A minibinder for a DNA-binding response regulator

The starting design is a helical minibinder of 92 residues, and its target is a DNA-binding response regulator, or possibly one domain of it. All structures and changes in binding described here are computed predictions, with no laboratory measurement behind them.

Target: MTDQRPLRILLADDQALVRLGFRMVLEAEPDLCVVGEAVDGVEAVRLAAQTRPDVILMDVRMPALDGIEATRRIVAANPEARIIILTTFDLDEYAFGGLRAGASGFLLKDARPDDLTAAIRAVAAGDAAVSGRVTRAMLELFADRLPTTESAAPGDDPAAALTPREREILLAIADGLTNGEIGATFYLTESTVKTHVGRVLSKLHLRDRVHAVIFAYDNGLVDR

Starting design: SAGDFFELLAEYERNPRYRSAYDFLRDLGYSDEDYLEMLEIQVEFFRERGEEELYEEARRELEAFRAGKPPEERDPSEPALLIFGLVLLRER

Here is the predicted structure of the unmutated complex.
């Protein structure tokens, strides 16, 4: 007998039929339950505060308050919030805006049910639902269209809190390497790599691996 | 399945050639009789599940179709409705 409670999911999309479709996928899984449904970004912010879900599925293009701004507000109010952006296009500028606002990943709305449920479980466990390589590709594609930090920030090393090994790990993350690839590069077990990644994220106050990639790019730590 | 719904919806939305979901379904080879059946199946499906908002939307579409209104005069903001009806029809 397990004491595990279902993961609590909030759905935010302005289309009722899209929400029904997602609800049907999620309710087929015994470890997942839908605790709320929002029709716009204002409602998503309100329900996120009220229900405190484990994961939020957030459409980027909603009326009143879009999914990017809703994501920013939810994360500001609750740093532990985990948000997956839903989009209709691969490499979507709006999906990237959601990642920069604090989302833990994105999925295409036509993702297979197994991919959706796997992404939810990964994000709830503290992982990201988008690879470092995809994140880097988005940075390269959209960086000129979004605010960015000057690479020569005066006076401070933005990664000063990191040990030399931790800095190497950060740069490997920013290059898009998986934990397995990092382990192969540095002759470390995958478990040890996870420990280093966790320390890097904690020391830099980063939400997840995706935001480590963004941090490195924004602070000029990665050759373009 | 719900996965089939999302896949078909994405196909429709990615292709700007289609002026409506009706055009999309016609291009797939579905007739007016099929459209009627799709709407009827949806009305019952939403009623059985207590989906009141979706039920009322499907009922309004069915009434408009039965009244002979051309597709151009139907509510184009719910292309997903017809696509969901197709998925339900295929699964019968």
């Amino acid at each position: 007998m397990t004491d595990q409670r279902p993961l609590r999911i909030l759905l935010a999309d302005d289309q009722a039929l899209v929400r029904l479709g997602f609800r049907m996928v999620l309710e087929a899984e015994p470890d997942l339950c839908v605790v709320g449904e929002a029709v716009d970004g204002v409602e998503a912010v309100r329900l996120a505060a009220q229900t405190r879900p484990d994961v939020i599925l957030m459409d980027v293009r909603m009326p009143a308050l879009d999914g990017i701004e809703a994501t920013r507000r939810i994360v500001a109010a609750n740093p532990e919030a985990r948000i997956i952006i839903l989009t209709t296009f691969d490499l979507d500028e709006y999906a990237f805006g959601g990642l920069r606002a604090g989302a833990s990943g994105f999925l295409l709305k036509d993702a297979r049910p197994d991919d959706l449920t796997a992404a939810i479980r990964a994000v709830a466990a503290g992982d990201a639902a988008v690879s470092g390589r995809v994140t880097r590709a988005m940075l390269e594609l959209f960086a000129d269209r979004l605010p960015t930090t000057e690479s020569a920030a005066p006076g401070d090393d933005p990664a000063a809190a990191l040990t030399p090994r931790e800095r190497e790990i950060l740069l490997a993350i920013a290059d898009g390497l998986t934990n397995g690839e990092i382990g192969a590069t540095f002759y470390l077990t995958e478990s040890t790599v996870k420990t280093h990644v966790g320390r890097v994220l904690s020391k830099l106050h980063l939400r997840d691996r995706v935001h480590a990639v963004i941090f490195a790019y924004d602070n000029g730590l990665v050759d373009r | 399945s719900a996965g089939d719904f999302f896949e078909l919806l994405a196909e429709y939305e990615r292709n700007p050639r289609y002026r409506s979901a009706y055009d999309f379904l016609r291009d797939l080879g579905y007739s007016d009789e099929d459209y009627l059946e799709m709407l009827e199946i949806q009305v019952e499906f939403f009623r059985e599940r207590g989906e009141e908002e979706l039920y009322e939307e499907a009922r309004r579409e069915l009434e408009a179709f039965r009244a002979g209104k051309p597709p151009e005069e139907r509510d184009p903001s719910e292309p997903a409705l017809l696509i969901f009806g197709l998925v339900l029809l295929r699964e019968r």

The binder sits against a largely hydrophobic target helix running from A16 to V25, and against nearby loops. From the binder's first helix, A2, F5 and F6 cover target L17, V18, G21 and F22, while A10 and R14 meet target D110. Binder F45 and F46 in helix 3, E51 in a loop and L54 in helix 4 lie over target A16, L17, L20, R23 and M24. Binder A80 and F84 in helix 5 rest on target L17.

Substitutions always refer to the binder. Each mutant is made from, and compared with, the incumbent, meaning the best design so far.

1. Problem: Binder L81, in helix 5, only grazes target L17. What does L81I do? Solution: Predicted affinity falls sharply, and the mutant has no reliable placement on the target. So faint a contact does not explain the loss. Isoleucine branches close to the backbone, which may disturb the packing of helix 5.

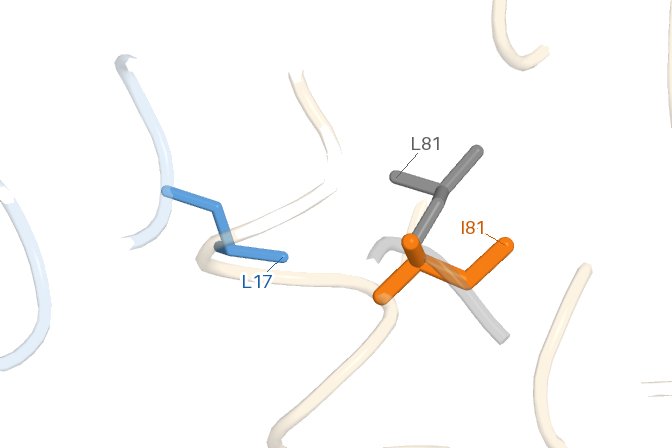
L81I is laid onto the earlier design's pose near target L17, with the old side chain gray, the new one orange and target residues blue, as in all the close-ups. Each close-up shows one of several predicted models, with close polar atoms joined by dashes; the discussion ignores those that don't recur across predictions.

2. Problem: Binder L9 brushes target V18, while E51 lies against target L20 and forms a salt bridge with R23. How does L9I/E51L fare? Solution: It scores far below the incumbent, and its position on the target is uncertain. Leucine cannot pair with arginine, so the loss of the salt bridge is a plausible cause, though L9I could be responsible too.

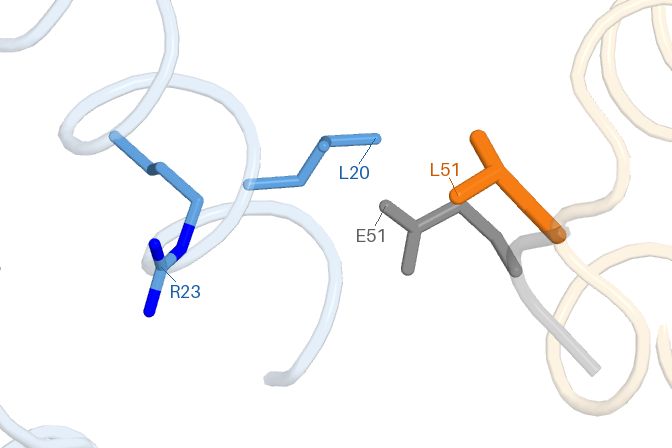
E51L is shown with target L20 and R23.

3. Problem: Binder F6 contacts target V18, G21, F22, K109 and D110. What happens with F6K? Solution: The mutant is predicted to bind worse, with no dependable bound arrangement. Lysine might in principle pair with D110, but much of this patch is nonpolar, and a flexible, charged chain probably covers it less well than an aromatic ring.

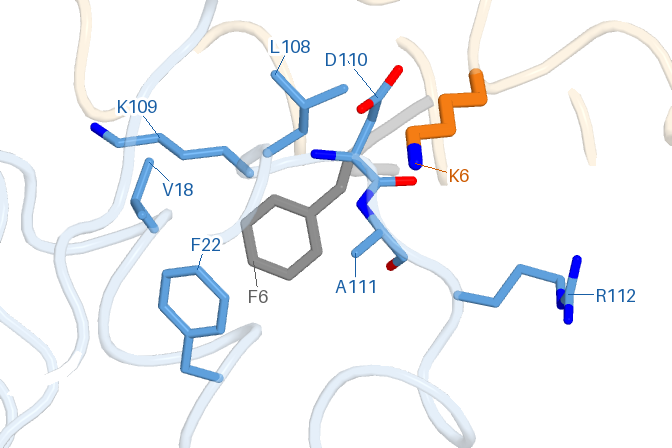
F6K is laid onto the earlier design's pose among target residues including V18, F22, K109 and D110.

4. Problem: Binder F84 rests on target L17. What is the effect of F84L? Solution: Predicted affinity falls steeply, and no convincing complex emerges. Both side chains are hydrophobic, so that property alone is not enough. The position seems to need the reach or flat face of a ring.

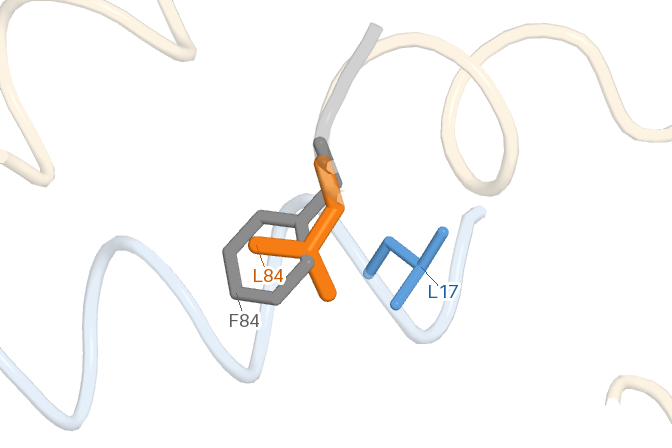
F84L is shown beside target L17.

5. Problem: Binder L9 lies at the edge of target V18, and E51 meets target L20 and R23. What comes of L9R/E51R? Solution: The mutant scores below the incumbent and cannot be placed with confidence. Arginine at 51 would face the like charge of target R23, and arginine at 9 would bring a charge near nonpolar V18. Either could account for the loss.

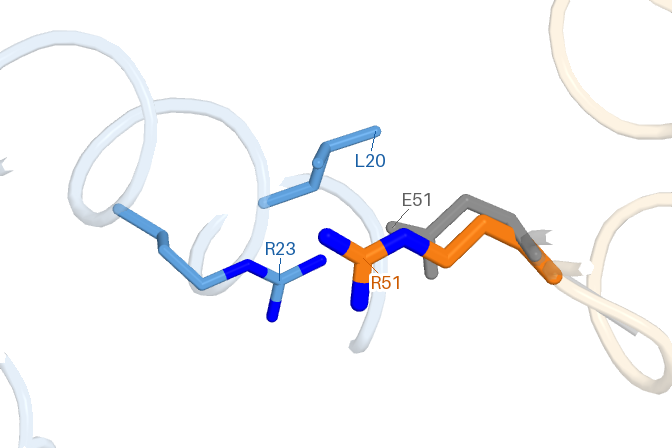
E51R is laid onto the earlier design's pose beside target L20 and R23.

6. Problem: Binder E78, in helix 5, has no lasting contact with the target. How does the charge reversal E78K fare? Solution: Predicted affinity is essentially unchanged, and the starting design remains the incumbent. Lysine finds no lasting partner either, which probably explains why the charge matters so little.

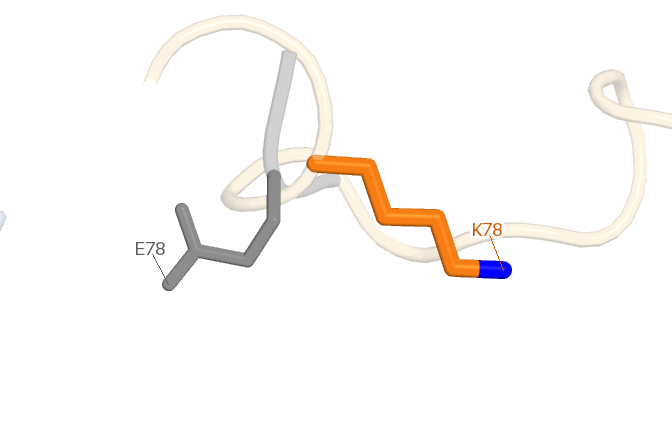
E78K is shown with no target residue close enough to be drawn.

7. Problem: Binder E7 skims target D110, and F84 sits on target L17. What does E7Q/F84W do? Solution: It scores above the incumbent, and both substitutions are carried forward. W84 keeps L17 and also reaches target M24, which binder R49 now contacts too. Q7 still only skims D110. The larger ring probably covers more hydrophobic surface, while glutamine may ease repulsion from D110, and this mutant cannot separate the two effects.

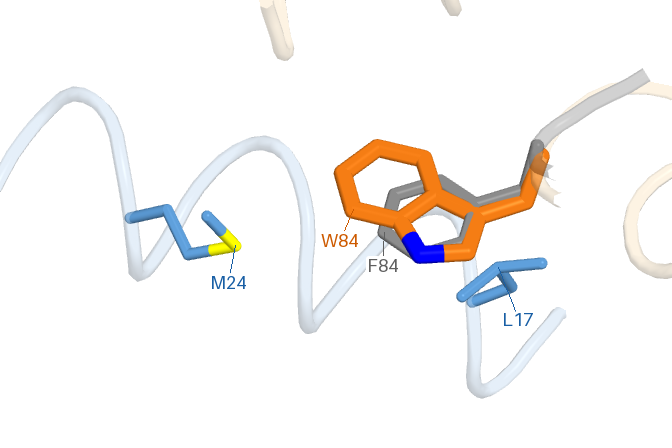
F84W is shown with target L17 and M24.

8. Problem: Binder A2 lies against target G21, and W84 spans target L17 and M24. What follows from A2V/W84L? Solution: The mutant is predicted to bind much worse, with no trustworthy pose. Leucine at 84 is costly on its own in mutant 4, so losing the ring may be explanation enough. Valine could also crowd the close approach to G21, but its effect is not isolated.

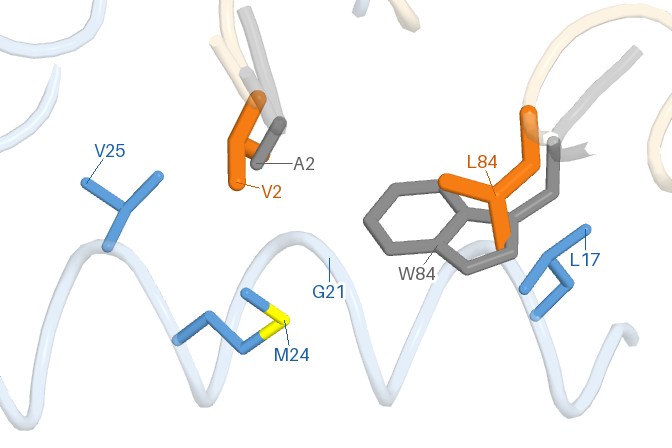
A2V/W84L is shown with target L17, G21, M24 and V25.

9. Problem: Binder L9 has a marginal contact with target V18, and R49 leans on target M24. How does L9I/R49E compare? Solution: It scores far below the incumbent, and its docking is uncertain. Glutamate offers M24 a shorter chain and may be repelled by target E27 nearby. However, L9I also appears in mutant 2, another large loss, so it is equally suspect.

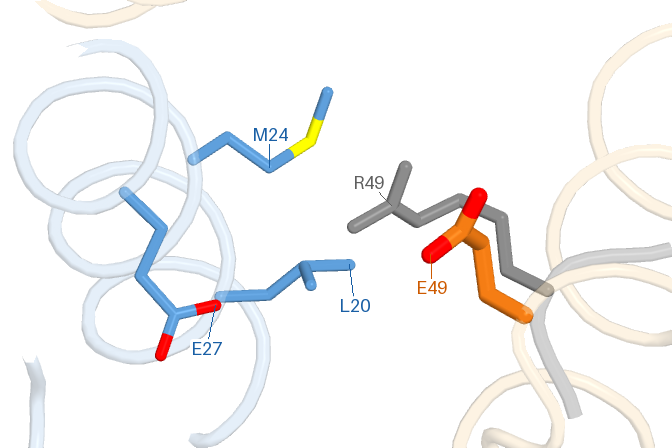
R49E is shown with target L20, M24 and E27.

10. Problem: In the incumbent, binder E78 just brushes target L17, and P79 has no persistent target contact. What is the result of E78K/P79A? Solution: Predicted affinity rises, and this mutant becomes the incumbent. Neither new residue holds a contact with the target, so the contacts do not explain the gain. E78K alone is neutral in the starting design, which hints that alanine suits helix 5 better than proline, but P79A is never tried alone.

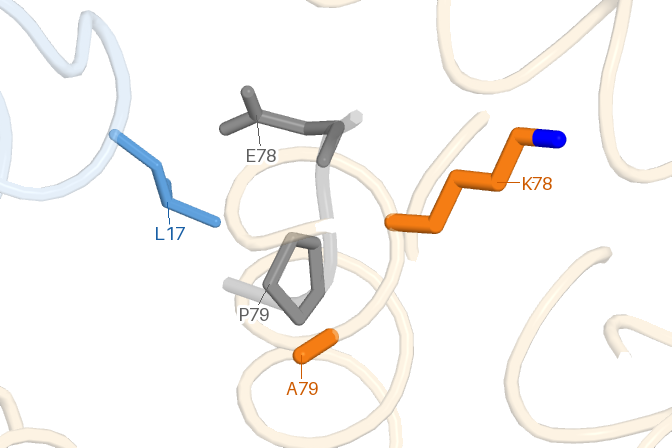
E78K/P79A is shown near target L17.

11. Problem: Binder F6 now covers target V18, G21, F22 and D110, and E51 still meets target L20 and R23. What does F6Q/E51F do? Solution: Predicted affinity falls a long way, and no reliable pose is found. The mutant puts a polar group on a mostly hydrophobic patch and removes the partner of R23. Both changes are plausible causes, in line with the earlier mutants at these positions.

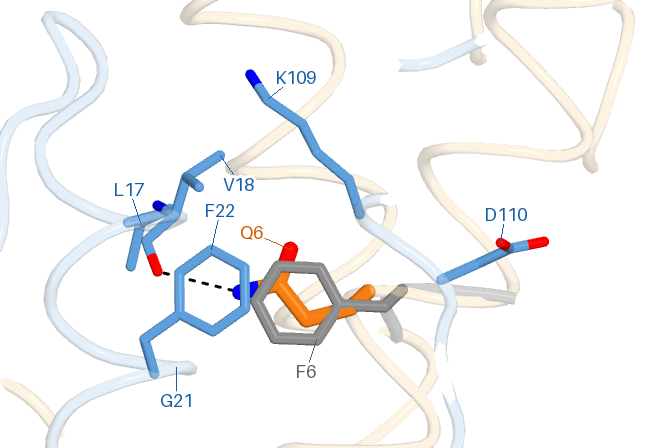
F6Q is shown with target L17, V18, G21, F22, K109 and D110.

12. Problem: Binder D4 makes no regular contact with the target, while W84 touches target L17 and M24. How does D4E/W84F fare? Solution: It scores below the incumbent. E4 stays clear of the target, and F84 keeps L17 but loses M24. This mirrors mutant 7 and suggests that tryptophan's extra reach matters, although both comparisons include a second substitution.

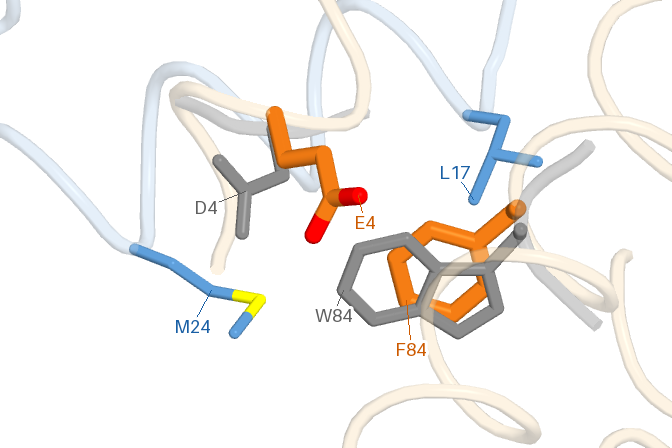
D4E/W84F is shown with target L17 and M24.

13. Problem: Binder E53 grazes target A16, and L54 nestles against target A16, L17 and L20. What happens with E53R/L54F? Solution: The mutant is predicted to bind far worse. R53 has no lasting contact, and F54 keeps A16 and L17 but loses L20. Binder F46 and E51 also lose their packing against L20, while binder L81 gains target L17 and W84 gains target G21. The bulkier ring may shift the binder away from L20, though E53R could contribute.

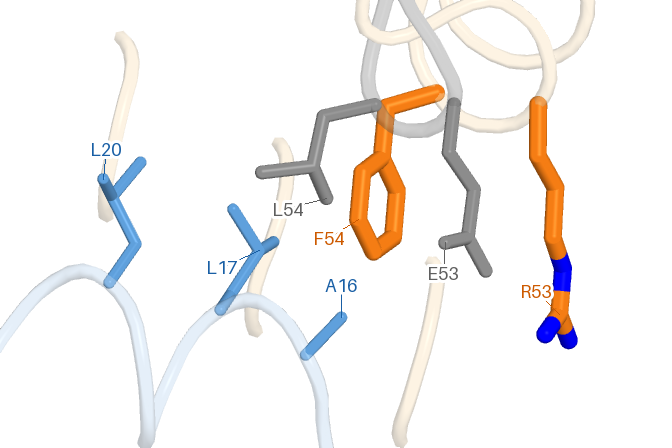
E53R/L54F is shown with target A16, L17 and L20.

14. Problem: Binder Q42, in helix 3, has no sustained contact with the target. What is the effect of Q42D? Solution: The mutant scores above the incumbent and replaces it. D42 makes no sustained contact either, but binder W84 now reaches target L20 and G21 as well as L17 and M24. The benefit seems indirect, perhaps a small adjustment of the helices that seats the tryptophan more fully.

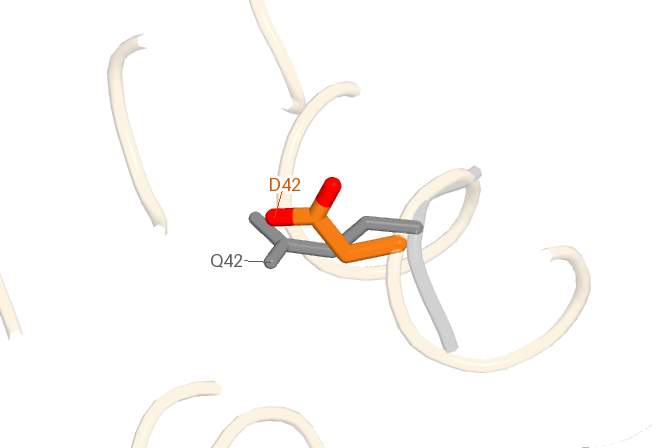
Q42D is shown with no target residue near enough to be drawn.

15. Problem: Binder R14 hydrogen-bonds to the backbone of target T88, lies against F89 and forms a salt bridge with D110. Binder P76 lightly touches target Q15. What does R14E/P76D do? Solution: Predicted affinity falls. E14 loses those interactions and places a negative charge near D110, while D76 remains at the edge of Q15. The charge reversal is the likelier cause, though it is not tested alone.

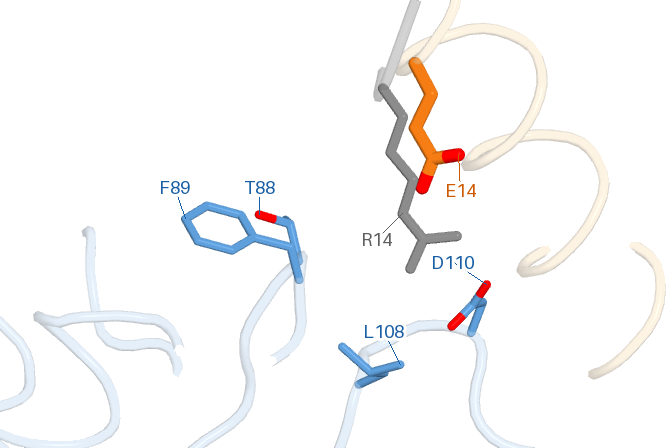
R14E is shown with target T88, F89, L108 and D110.

16. Problem: Binder W84 covers target L17, L20, G21 and M24, whereas L88 has no stable target contact. How does W84A/L88V fare? Solution: It scores far below the incumbent, with no confident placement. A methyl group cannot fill the space left by tryptophan, which fits the losses with leucine at 84. L88V may add to the cost by altering the binder's own packing.

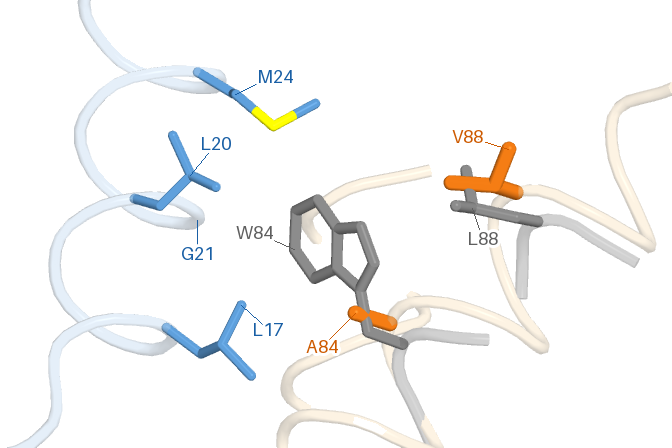
W84A/L88V is shown with target L17, L20, G21 and M24.

The best design overall is mutant 14, which carries E7Q/Q42D/E78K/P79A/F84W. It is predicted to bind far better than the starting design, and its interface is modelled with confidence.

Final design: SAGDFFQLLAEYERNPRYRSAYDFLRDLGYSDEDYLEMLEIDVEFFRERGEEELYEEARRELEAFRAGKPPEERDPSKAALLIWGLVLLRER

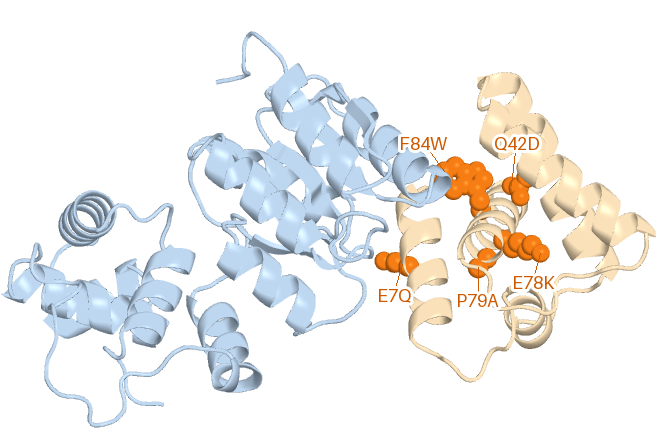
The whole final complex is shown with the target pale blue, the binder pale orange and the side chains that differ from the start as orange spheres.

The predictions favor a binder that closely covers the target's hydrophobic helix. They favor a large aromatic at binder position 84, preferably tryptophan, across target L17, L20, G21 and M24, and phenylalanine at 6 over target V18, G21 and F22. Binder F5, F45, F46, L54 and A80 complete this surface, with small A2 against target G21. At the rim, the favored designs keep binder E51 opposite target R23 and binder R14 opposite target D110, although the evidence for both pairs comes from double mutants.

The predictions disfavor a smaller, nonaromatic residue at 84, lysine at 6 and isoleucine at 81. Less certainly, they disfavor glutamine at 6, extra bulk at 54, replacing L9 or R49, and like charges facing target R23 or D110. They also favor D42 and the K78/A79 pair, which make no lasting target contact and may help by shaping the binder itself.